Target, the arsenical resistance operon repressor ArsD from Eubacteriaceae: MSKVEIFDPAMCCSTGVCGPGVDPELLRMATMVSNLVKLHKDVIRHNLSEEPQVYVDNAEVNTVLLNEGADSLPITLVDGEVYRKGSYPSNEELMEWTGTDRSEMAMAMLQEKLSKSSCCCGGDKGGDGGCCG

Starting minibinder, 68 residues: SHHKKRQIRKLKKQIAKFAKFLIELVKRALKENKGKSRKEIRRVMRHILKLARQFMRVIAQKLKRILN

Predicted starting complex, target first:
Amino acid sequence: MSKVEIFDPAMCCSTGVCGPGVDPELLRMATMVSNLVKLHKDVIRHNLSEEPQVYVDNAEVNTVLLNEGADSLPITLVDGEVYRKGSYPSNEELMEWTGTDRSEMAMAMLQEKLSKSSCCCGGDKGGDGGCCG
Amino acid sequence: SHHKKRQIRKLKKQIAKFAKFLIELVKRALKENKGKSRKEIRRVMRHILKLARQFMRVIAQKLKRILN
């Protein structure tokens, strides 16, 4: 069971929503990582603007940044080895590396969808004050 | 307002952390490129400068949201 670390470029937030537009790739990554975390998979995301020290402390990441620059971000490590540079991994790659099967992921995705669309079900965690009002 | 002052204080801490990161990156760049050509050293320094520019863009975006 592998540890996956994603080292994002400097950005206002992990979804890209802070700017005027929505970045679909960042939204996909935020959703996928959130679902994997809910499934207790070993996946972590870092943002250079929020956690620059982590990028220095990791010799693999630091070396890539010095040699290839900002265009090398995002960087994905799997068990401390660089597996991807300059783009985000696919959902299939993330599932493979974290040992997540399709049924687990389908359940996590269904649970997320139900929590958004629930009315009076009480399953919407903390945001449900106006349901069935 | 108190909320804006708290957000600006957090932003200052973020800038300080990134400045420390840039200093550490420059130190490593100079150490690892000792004896290399001026062209190679300039290329590495341009990489660091581009990281700094991207960070400043993020800071400008955050500041704009705080002040609006």

The binder's two helices lie across a site that includes the target's Leu48 to Glu50 loop, helical stretches from Pro52 to Asp71, and loop residues around Met11 and Cys18. Every complex here is a computed model, so the binding outcomes are predictions, not measurements. Each round mutates the template, meaning the best design so far, and is compared with it.

Round 1, F55I, is predicted to weaken binding. In helix 2, Phe55 rests against the target's Ser49, whereas isoleucine contacts Leu48. The binder's Gln14 and Lys17 also lose hydrogen bonds to that loop, so the beta-branched side chain may seat it less well.

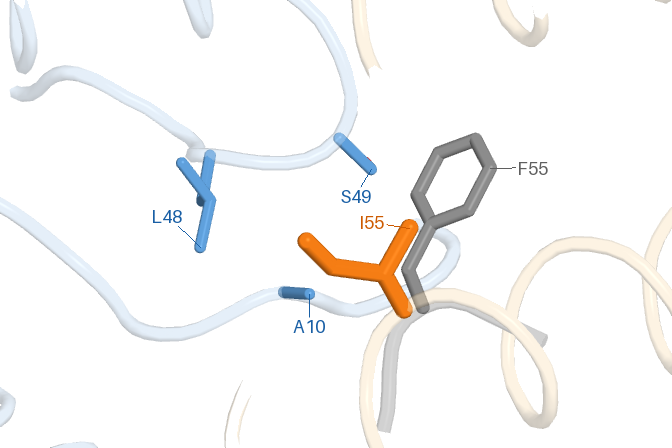
F55I near target Ala10, Leu48 and Ser49, with the old side chain gray, the new one orange and target residues blue. Dashes in these pictures mark polar contacts in a single prediction; only those that persist from model to model count as bonds in the text.

Round 2, K17F+F21M+L51H, scores far below the template. The original residues hydrogen-bond to the target's Glu50 backbone (Lys17), cover its Leu48, Pro52 and Val56 (Phe21), and touch its Ala70 (Leu51). The variant has no reliable placement, and the cause can't be narrowed to one mutation.

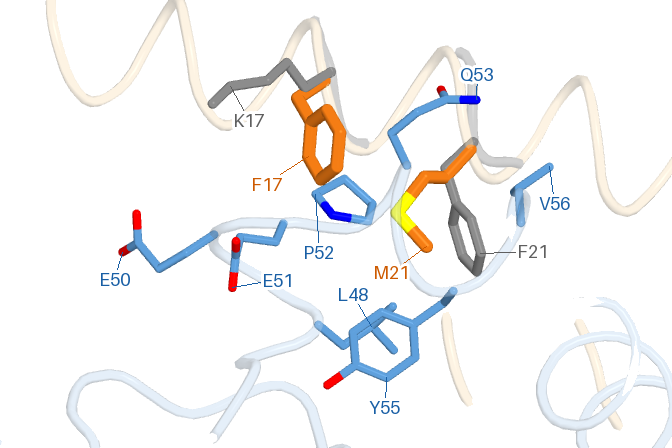
F21M and K17F, overlaid on the template's pose, near target Leu48, Glu50, Pro52 and Val56.

Round 3, I48T, is less likely to bind, by the model. The binder's Ile48 only grazes target Leu66, and threonine keeps no consistent contact. Binder Phe18 also slips off target Pro52, suggesting that a nonpolar side chain here helps position the helices.

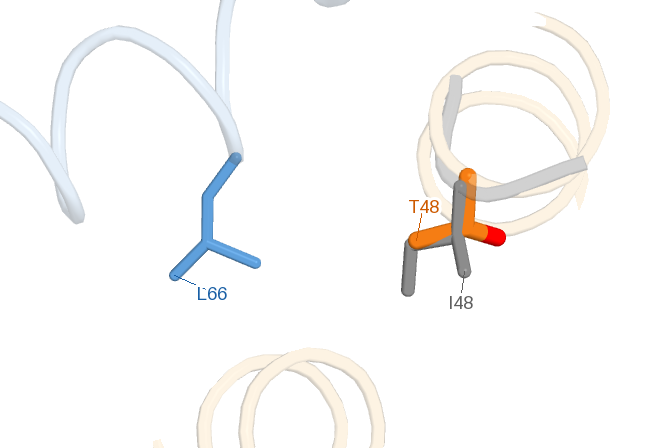
I48T beside target Leu66.

Round 4, V58I, is a predicted loss. Valine in helix 2 sits against the target's Ala10 and Met11, and isoleucine adds Cys12. Farther away, binder Arg28 shifts from target Thr63 and Leu66 toward Val56. The extra carbon may nudge the binder, though the contacts offer no clear explanation.

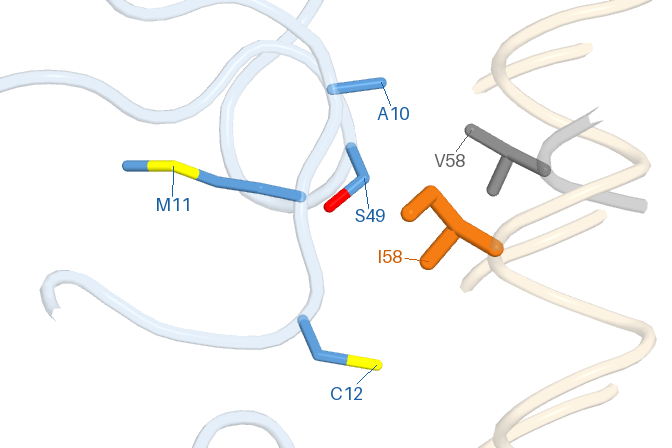
V58I with target Ala10, Met11, Cys12 and Ser49.

Round 5, L51R+R65A, is predicted to weaken binding sharply, and the model can't settle on a pose. A charge replaces the leucine facing target Ala70, while alanine removes the side chain that touched target Cys18 and hydrogen-bonded to its backbone. Either could be costly.

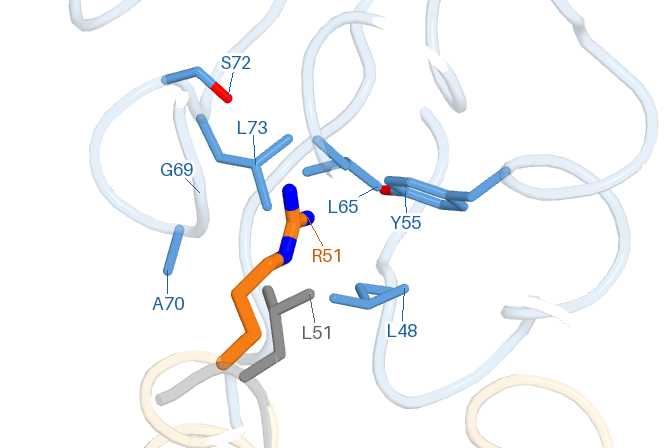
L51R, overlaid on the template's pose, near target Leu48, Leu65, Ala70 and Leu73.

Round 6, Q14Y+R43T+K62S, is much less likely to bind, by the model. It replaces three polar links: Gln14 to the target's Ser49, Arg43 to its Asn67 backbone, and Lys62's salt bridge to its Glu50. With no dependable pose, their separate costs are unknown.

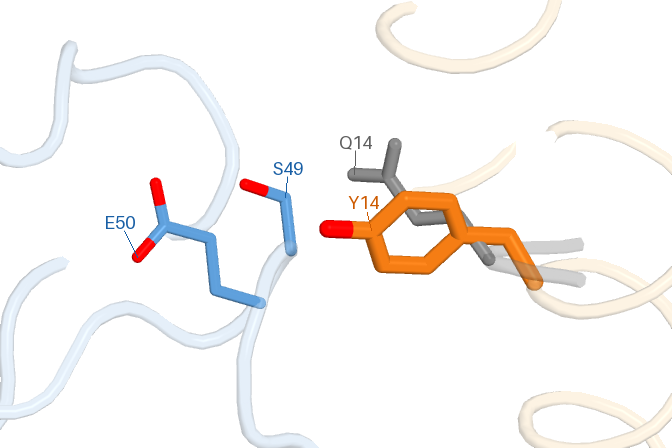
Q14Y beside target Ser49 and Glu50.

Round 7, L51F, scores below the template. Leucine touches just Ala70 on the target, while the ring also reaches Leu48, Leu65 and Gly69. However, binder Lys17 loses its hydrogen bond to the Glu50 backbone. The added bulk may disturb the fit more than the extra packing repays.

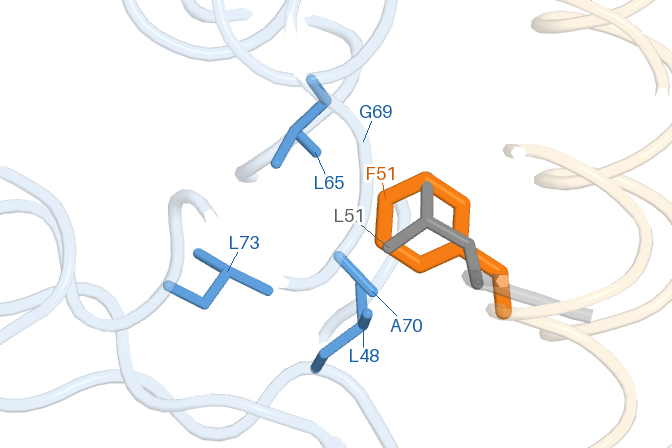
L51F among target Leu48, Leu65, Gly69, Ala70 and Leu73.

Round 8, F21E, leaves predicted binding about level and is not kept. In helix 1, glutamate gives up the ring's contacts with target Leu48 and Val56, keeps Pro52, adds Gln53 and comes near the like-charged Asp57. New nonpolar contacts may compensate: binder Leu25 meets Val56, and binder Ala29 and Val44 meet Leu66.

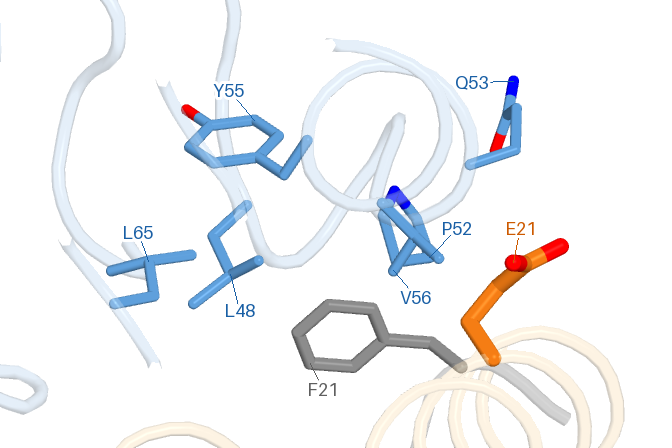
F21E with target Leu48, Pro52, Gln53 and Val56.

Round 9, E32R, is a predicted gain and becomes the template. The helix 1 glutamate only brushes target Leu66, but the longer arginine hydrogen-bonds to Asn67. Binder Arg28 meanwhile lets go of Thr63 and Leu66. The new bond may help, as may reversing a negative charge near a target surface that carries Glu68 and Asp71.

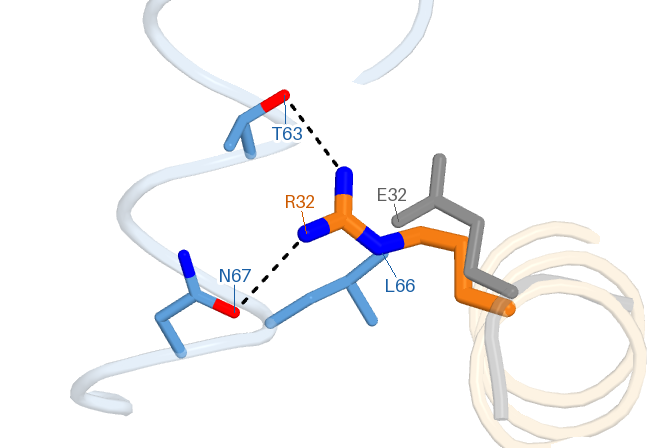
E32R near target Thr63, Leu66 and Asn67.

Round 10, Q14N+K50R+L51M, brings a large predicted loss. The shorter Asn14 keeps a hydrogen bond to target Glu50 but loses Ser49. The binder's Arg50 hardly reaches target Asp71, which lysine paired with, and Met51 adds target Leu65 to its Ala70 contact. Binder Lys17 also loses the Glu50 backbone. A looser hold on that loop is a plausible cause, though no mutation is isolated.

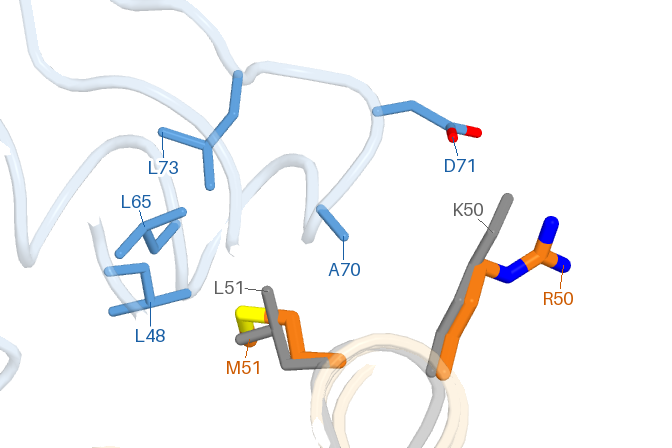
L51M and K50R near target Leu48, Leu65, Ala70 and Asp71.

Round 11, F18N, falls far below the template in score. The helix 1 ring lies on the target's Leu48 and Pro52, whereas asparagine only skims Ser49 and Pro52. Binder Gln14 loses its bond to the Ser49 backbone, and Arg32 its bond to Asn67. Asparagine is probably too small to engage this loop.

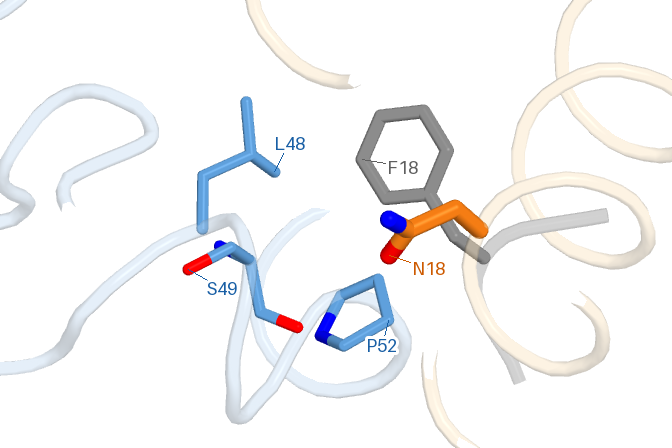
F18N beside target Leu48, Ser49 and Pro52.

Round 12, R28E+H47F, is predicted to weaken binding greatly. Arg28's hydrogen bonds to target Asn62 and the Val56 backbone give way to a glutamate resting on Leu66. Phe47 keeps histidine's contact with target Gly69 but trades Glu68 for Leu66, and binder Arg32 loses Asn67. Added negative charge and lost polar groups could both suit this acidic region poorly.

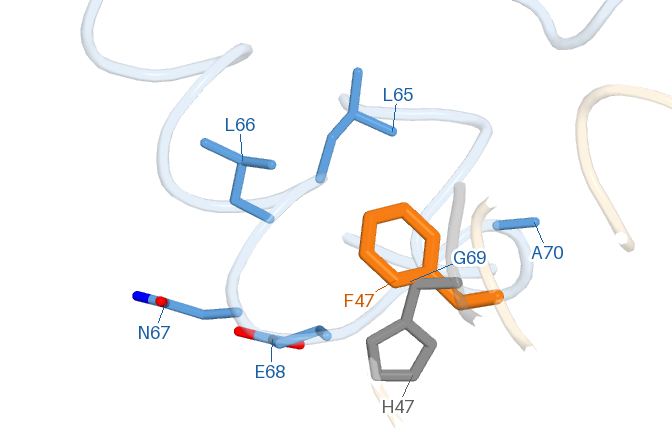
H47F along the target stretch from Leu65 to Ala70.

Round 13, R32Y+V58Y, is far less likely to bind, by the model, with no trustworthy pose. It replaces the arginine bonded to target Asn67 and puts a large ring where valine meets target Ala10, Met11 and Cys12. Crowding at 58 would fit round 4, but either tyrosine could be responsible.

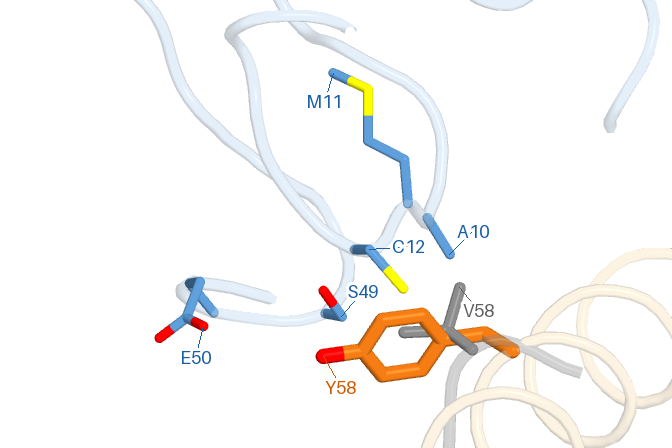
V58Y near target Ala10, Met11, Cys12, Ser49 and Glu50.

Round 14, H47N, is a predicted loss. In helix 2, histidine lies on the target's Glu68 and Gly69. Asparagine keeps Gly69 and hydrogen-bonds to the backbone of Leu66 and Asn67, yet those bonds apparently don't make up for the ring's packing.

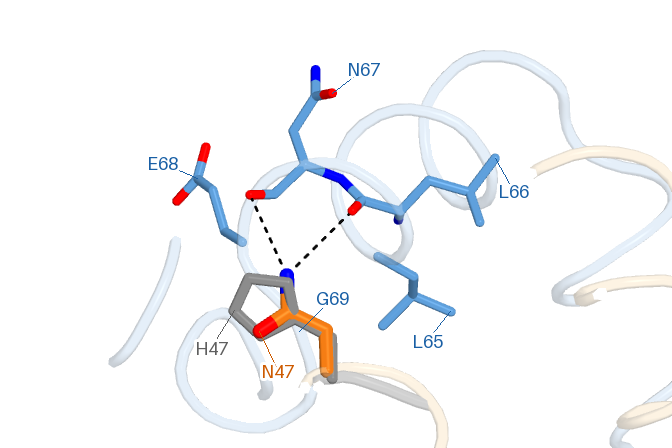
H47N with target Leu66, Asn67, Glu68 and Gly69.

Round 15, F18L+R43Y, scores well below the template and can't be placed with confidence. It removes the ring over target Leu48 and Pro52, along with the arginine bonded to the Asn67 backbone. Round 11 makes position 18 a suspect without clearing position 43.

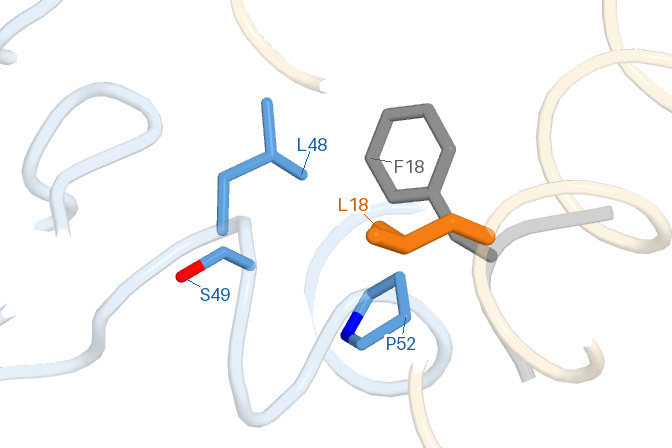
F18L beside target Leu48, Ser49 and Pro52.

Round 16, R28N+K50R, is predicted to strengthen binding, and both mutations carry forward. The contacts don't explain why. Asn28 gives up arginine's hydrogen bonds and only grazes target Asn62 and Leu66. The binder's Arg50 lacks lysine's steady contacts with target Ala70 and Asp71, and Arg32 loses Asn67.

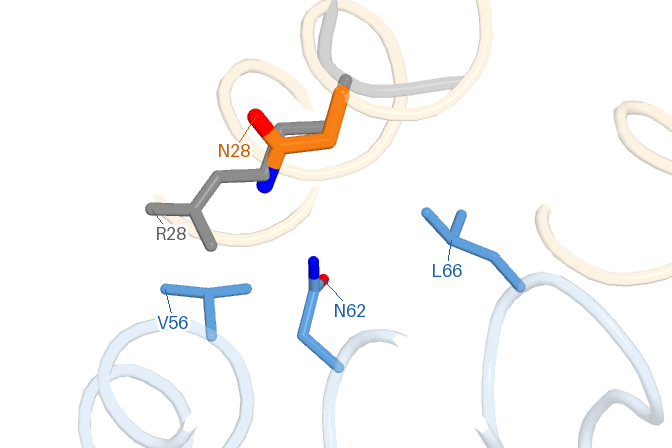
R28N near target Val56, Asn62 and Leu66.

Round 17, F18H+F55L+Q61H, is more likely to bind, by the model, and becomes the template. His18 trades packing on target Leu48 and Pro52 for hydrogen bonds to Ser49's side chain and backbone. Leu55 covers Leu48 as well as Ser49, and His61 touches target Cys12 and Cys18 as glutamine did. Positions 18 and 55 may complement each other, one bonding to the loop while the other takes over its leucine, but no mutation can be credited alone.

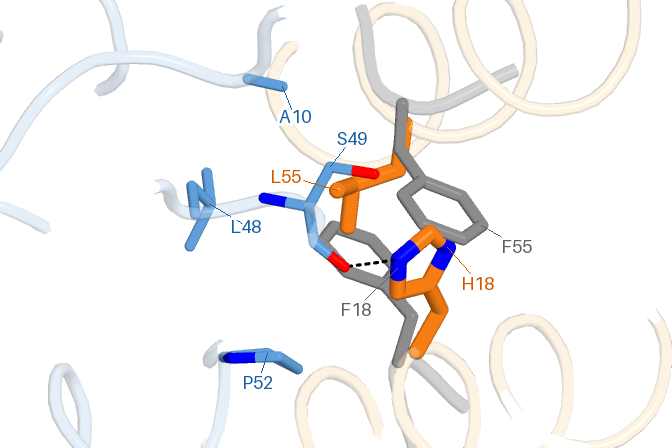
F18H and F55L around target Ala10, Leu48, Ser49 and Pro52.

Round 18, K17G, makes no real difference to predicted binding and is not kept. In this template Lys17 is only in glancing contact with target Glu50 and Pro52, so there seems little to lose. Glycine still brushes Pro52.

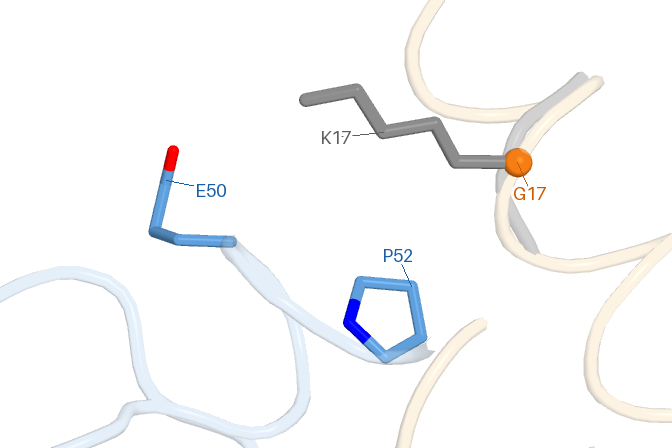
K17G near target Glu50 and Pro52.

The best design comes from round 17 and carries F18H+R28N+E32R+K50R+F55L+Q61H. It scores far above the start, with a confidently modelled interface: SHHKKRQIRKLKKQIAKHAKFLIELVKNALKRNKGKSRKEIRRVMRHILRLARQLMRVIAHKLKRILN

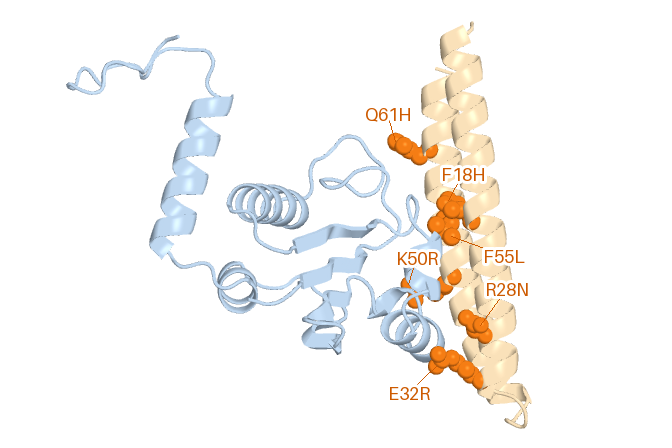
The final complex, target pale blue and binder pale orange, with side chains that differ from the start as orange spheres.

At the target's Leu48 to Glu50 loop, the predictions favor polar partners beside nonpolar cover. Binder Gln14 and His18 hydrogen-bond to Ser49, Lys62 pairs with Glu50, and Leu55 covers Leu48. Position 18 seems to need a ring, and isoleucine is disfavored at 55. Next door, the target's Met11 and cysteine loops suit a compact Val58, with His61 alongside.

Along the target's helices, the predictions favor nonpolar Ile48 by Leu66, a moderately sized Leu51 on Ala70, and the ring of His47 over Glu68 and Gly69. Arginine is preferred to glutamate at binder position 32. In the final model it bonds to target Thr63, while Asn28 bonds to Asn62, Arg43 to the Asn67 backbone, and Arg50 pairs with Asp71.

Binder positions 17 and 21 each tolerate the one substitution tried alone. The changes to avoid are extra bulk at 51 or 58, threonine at 48, and asparagine at 18 or 47, even though several of these add contacts.